Q: A tryptophan on a helix stands out at this site on the target, a DNA-binding protein. How does my nanobody meet it?
Target: MMTKHLNQLDLARRWSMSPRTLERWRWTGEGPRFLKVGKRVVYRLDDIETFEAERMQASTASRTPLQGKTSAN
Starting nanobody: EVQLVESGGGLVQPGGSLRLSCAASGFSVDDYDMGWFRQAPGQEREFVAAINAYEGSTDYSDSAEGRFTISRDNAKNTVYLQMNSLKPEDTGVYFCARQESDEDYGRIHVWGQGTQVTVSS

A: Every structure and outcome here is computed, and none is measured. That tryptophan, W27, touches binder F37, F47, A50, Q99 and H109. Binder D30 and D33 form salt bridges with target K39 and K36, respectively. Numbering is sequential along each chain, without an antibody scheme.

Q: Is the E55D variant a stronger or weaker binder than the start?

A: Stronger, by prediction, so it becomes the current lead. This CDR2 mutation shortens the side chain and keeps its charge. Neither version holds a steady target contact, so the contacts don't explain the gain.

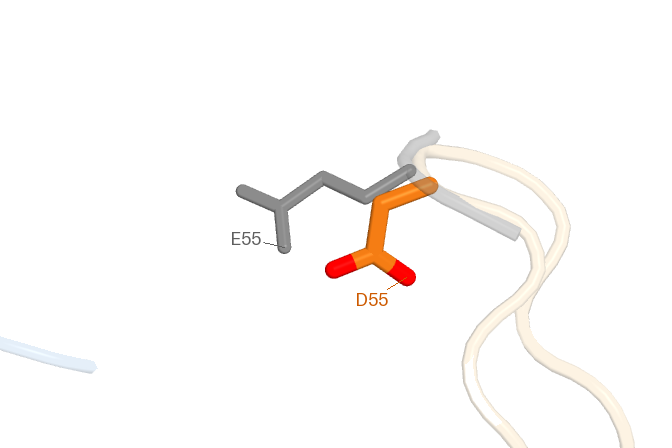
E55D has no target residue near enough to draw; close-ups show old side chains in gray, new ones in orange and target residues in blue. Throughout, dashed lines are the polar contacts of just the one model drawn; the text follows the consensus of the predictions, so the two can differ.

Q: Is D59E worth synthesizing for tighter binding?

A: No, it is predicted to bind worse. In CDR2, D59 forms a salt bridge with target R24. Glutamate pairs with R20 too, but stays near the negative target E23. The longer acid may simply fit less comfortably.

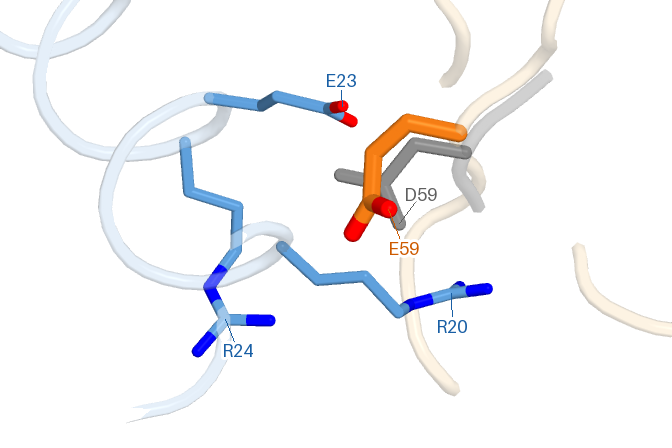
D59E with target R20, E23 and R24.

Q: Plainly, does A50H help or harm?

A: It harms predicted binding. This CDR2 alanine rests against target W27, whereas histidine hydrogen-bonds to it. A small nonpolar group probably suits the ring better here.

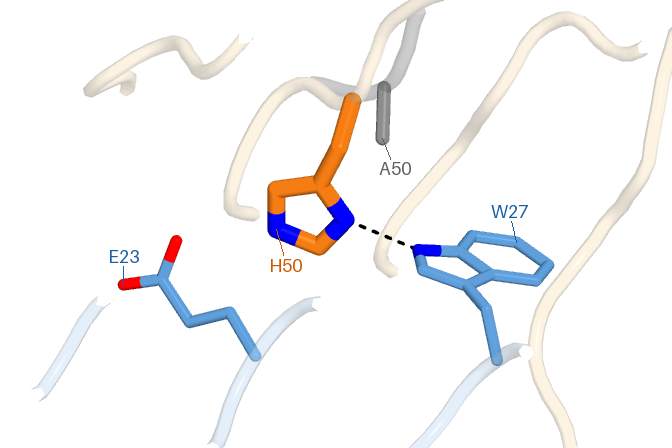
A50H with target E23 and W27.

Q: Is D104Y stronger or weaker than the current lead?

A: Neither; modelled binding is about equal, and D104 stays. This CDR3 aspartate only grazes target R33, and tyrosine finds no lasting partner.

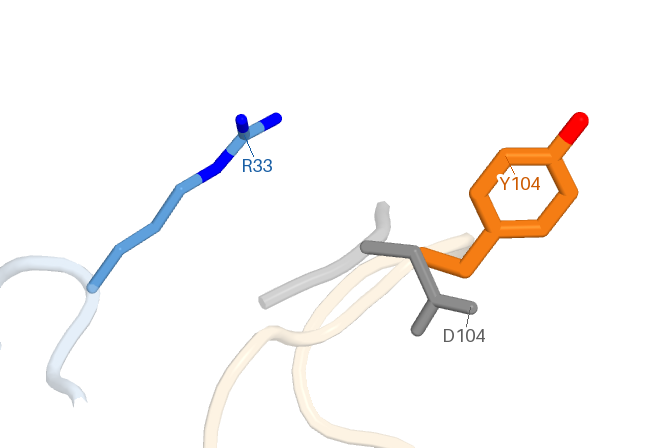
D104Y with target R33.

Q: Would Q99T be worth making?

A: No, expect weaker binding. Both residues touch target W27 and F34 from CDR3. The variant even adds contacts elsewhere, including a salt bridge from binder D33 to target R26, so the contacts leave the decline unexplained.

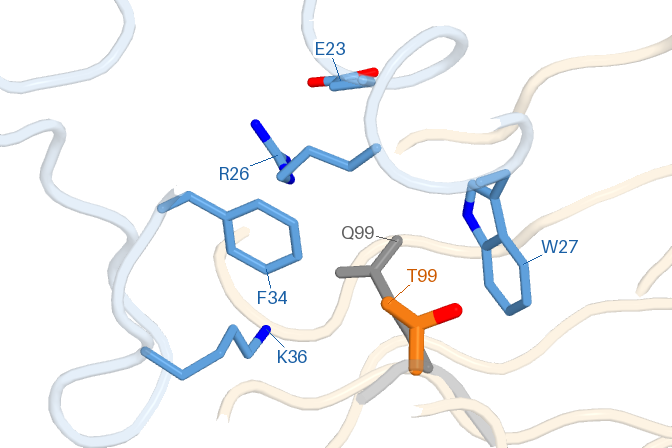
Q99T with target R26, W27, F34 and K36.

Q: Does Q99E help or harm?

A: It greatly harms predicted binding, and the nanobody can no longer be placed reliably. Glutamate keeps glutamine's shape, so the likely trouble is a negative charge against target W27 and F34.

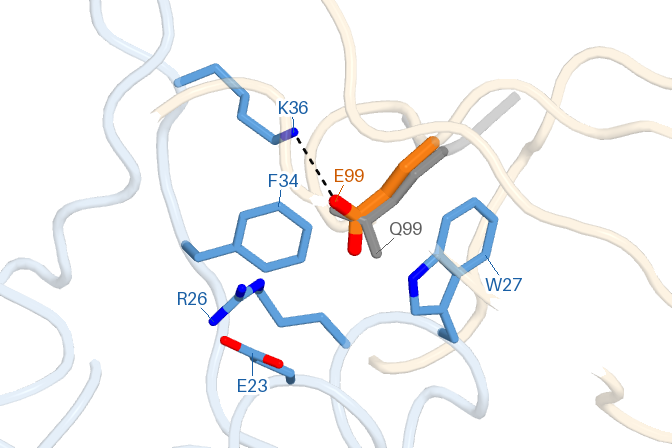
Q99E with target E23, W27 and F34.

Q: And Q99L, stronger or weaker?

A: Far weaker in the prediction, again without a dependable structure. Leucine generally suits aromatic neighbours, which suggests that glutamine supplies more than packing, perhaps through its polar amide.

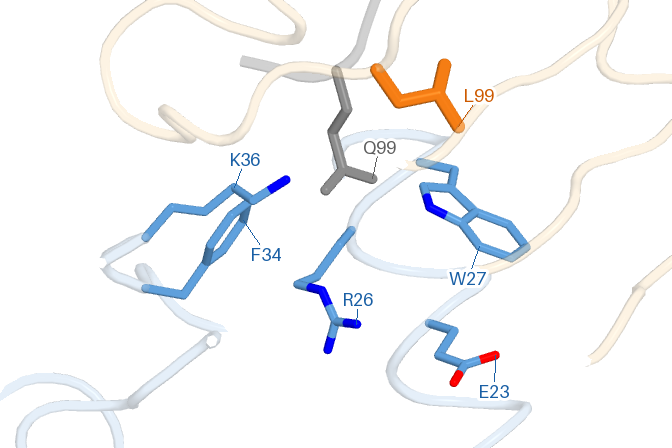
Q99L with target R26, W27 and F34.

Q: Is M34D worth synthesizing?

A: Likely yes; it is predicted to bind better and joins E55D in the current lead. Either CDR1 residue only brushes target W27. Elsewhere, binder S101, D104 and Y105 gain hydrogen bonds to target K36, R33 and H5, respectively, while binder D30 loses its salt bridge to K39 and Y54 its hydrogen bond to R40. This position usually faces a nanobody's core, so the effect may be an indirect shift of the loops.

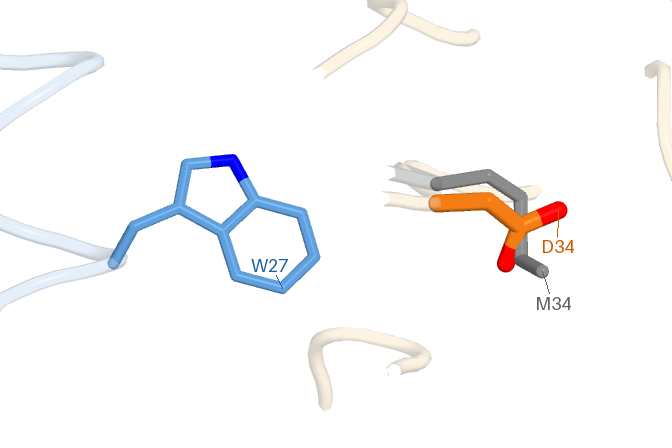
M34D with target W27.

Q: Tell me whether Q99D helps or harms.

A: It harms computed binding severely, leaving the complex uncertain. In the current lead, Q99 lies against target R26, W27 and F34 and hydrogen-bonds to R26 and K36. Taken with threonine, glutamate and leucine, aspartate suggests that both reach and a neutral amide matter.

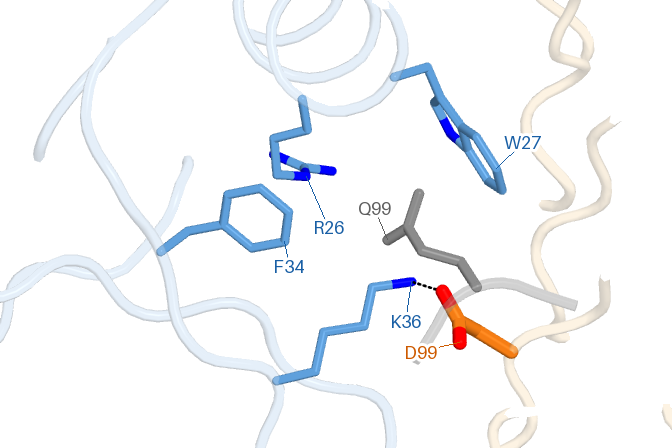
Q99D with target R26, W27, F34 and K36.

Q: Which describes H109F, stronger or weaker?

A: Stronger, as modelled, and the mutation is carried forward. Both CDR3 rings lean on target W27, but the less polar phenylalanine plausibly matches it better. Binder R107 also trades contact with target G29 for a hydrogen bond to the R26 backbone.

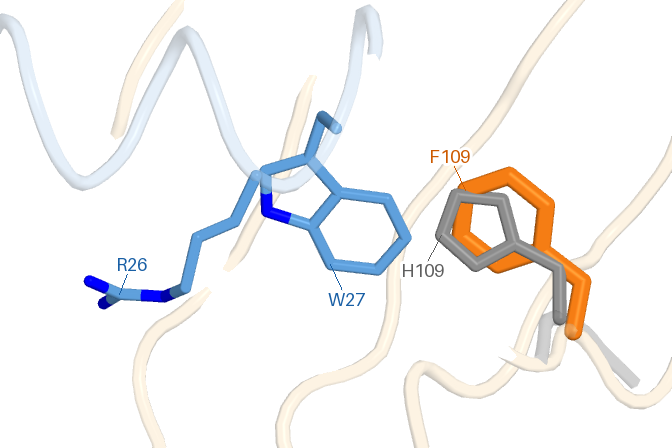
H109F with target R26 and W27.

Q: Should I make F109W for tighter binding?

A: No, predicted binding is far worse, with no trustworthy placement. Tryptophan's larger ring system may not fit where phenylalanine meets target W27.

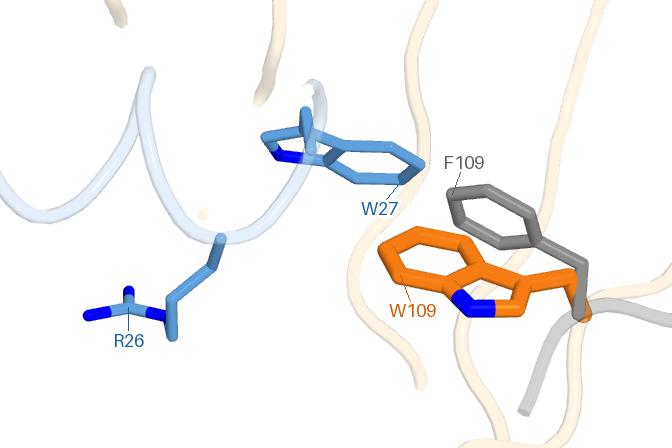
F109W with target R26 and W27.

Q: Does D102L help or hurt?

A: It hurts predicted binding badly, and no clear binding arrangement emerges. D102 in CDR3 only skims target L35, so direct contact doesn't account for this. Aspartate might support the loop's shape.

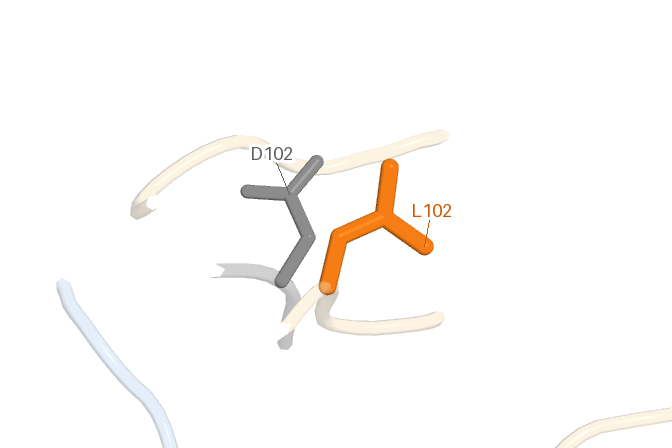
D102L, with no target residue close enough to show.

Q: Is R107L stronger or weaker?

A: Much weaker, computationally, with the binder's position unresolved. From CDR3, R107 hydrogen-bonds to the backbone of target R26 and W27 and lies against F34. Leucine's side chain cannot donate those bonds, which probably matters.

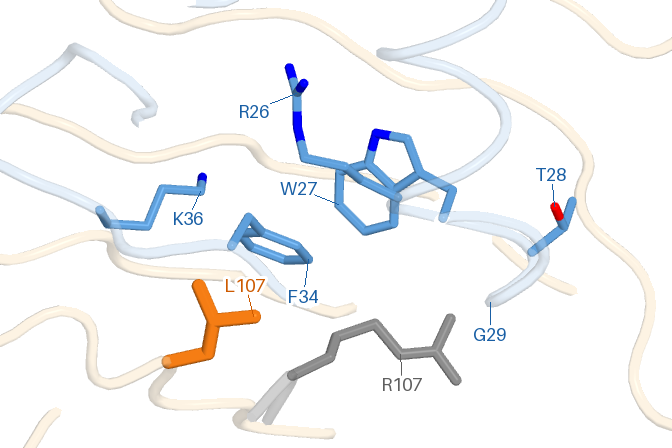
R107L laid onto the earlier pose, with target R26, W27 and F34.

Q: Is F109L worth making?

A: No, expect far weaker binding; the variant has no convincing fit. Leucine stays hydrophobic but gives up the flat ring against target W27. Alongside histidine and tryptophan, it points to a preference for a nonpolar aromatic of modest size.

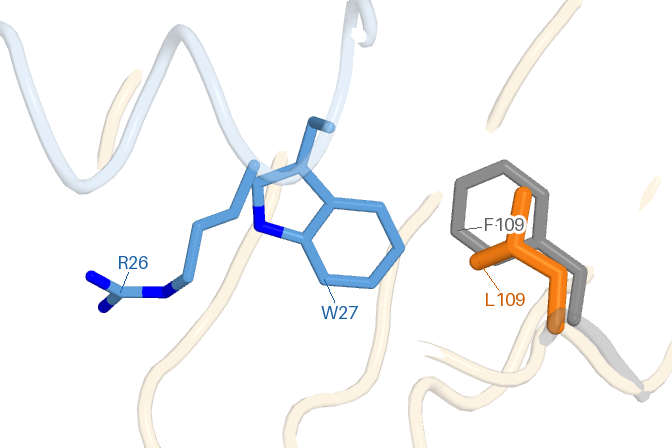
F109L laid onto the earlier pose, with target R26 and W27.

Q: Does Y105T help or harm?

A: It does large harm to modelled binding. Y105 in CDR3 spreads across target H5, R33, F34, L35 and R44, hydrogen-bonding to H5 and pairing backbones with F34. Threonine merely grazes R33. Binder R107 also loses its hydrogen bonds to the target backbone, and new packing by binder D33 and D102 apparently cannot compensate. Threonine seems too small to span this patch.

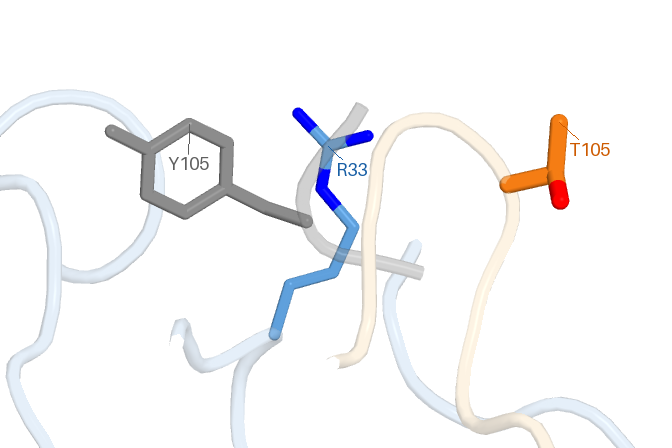
Y105T with target R33, the old binder laid onto the new pose.

Q: Is R107E a stronger binder or a weaker one?

A: A far weaker one by prediction, with no reliable geometry. Arginine can donate hydrogen bonds to the backbone carbonyls of target R26 and W27. Glutamate, like leucine, cannot, and it also reverses the charge.

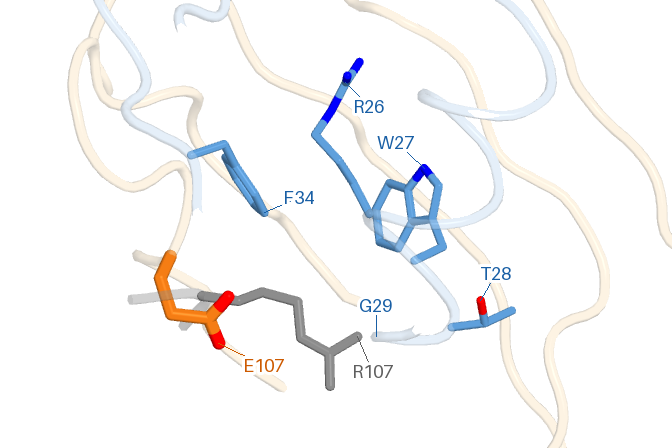
R107E laid onto the earlier pose, with target R26, W27 and F34.

Q: Would Y54F be worth synthesizing?

A: No, it is expected to bind far worse, and its placement is uncertain. In the current lead, Y54 in CDR2 rests against target K39 and R40 and again hydrogen-bonds to R40. Phenylalanine lacks only the hydroxyl, which implicates that group, although the M34D variant ranks well without the bond.

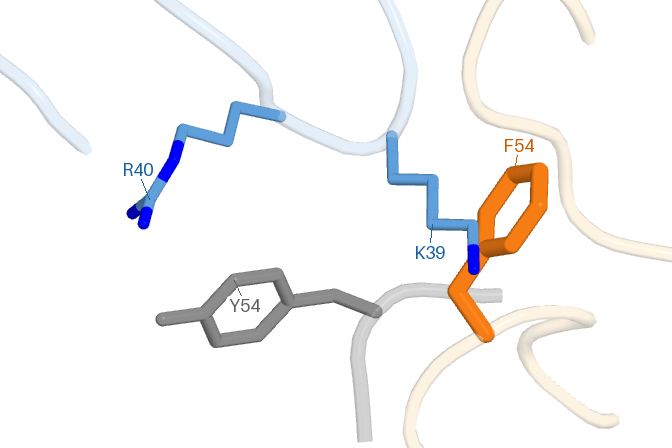
Y54F laid onto the earlier pose, with target K39 and R40.

Q: Which design comes out best overall?

A: M34D/E55D/H109F, which is predicted to bind far better than the start, with moderate confidence in its interface.
Final sequence: EVQLVESGGGLVQPGGSLRLSCAASGFSVDDYDDGWFRQAPGQEREFVAAINAYDGSTDYSDSAEGRFTISRDNAKNTVYLQMNSLKPEDTGVYFCARQESDEDYGRIFVWGQGTQVTVSS

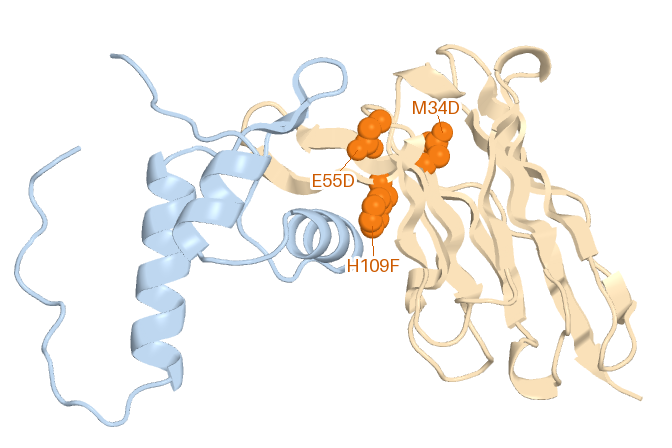
The final complex, with the target pale blue, the binder pale orange and the M34D/E55D/H109F side chains as orange spheres.

Q: So what does this target want from a binder?

A: The predictions favor nonpolar packing around target W27, from binder F37, F47, a small A50 and F109. In CDR3, they favor the neutral amide of Q99 beside target W27, F34 and K36, the broad ring of Y105 across target H5 and R33 to L35, and R107 donating hydrogen bonds to the target backbone. Binder D33 and D59 supply short acids for target K36 and R24, while Y54 brings a ring and hydroxyl to target K39 and R40. Aspartate is also favored at binder positions 34, 55 and 102, despite little or no direct contact.

On the binder, they argue against histidine at 50, a longer acid at 59, a larger or nonaromatic residue at 109, and leucine at 102. They also disfavor giving up the Y54 hydroxyl, the Q99 amide, the Y105 ring or the R107 donors.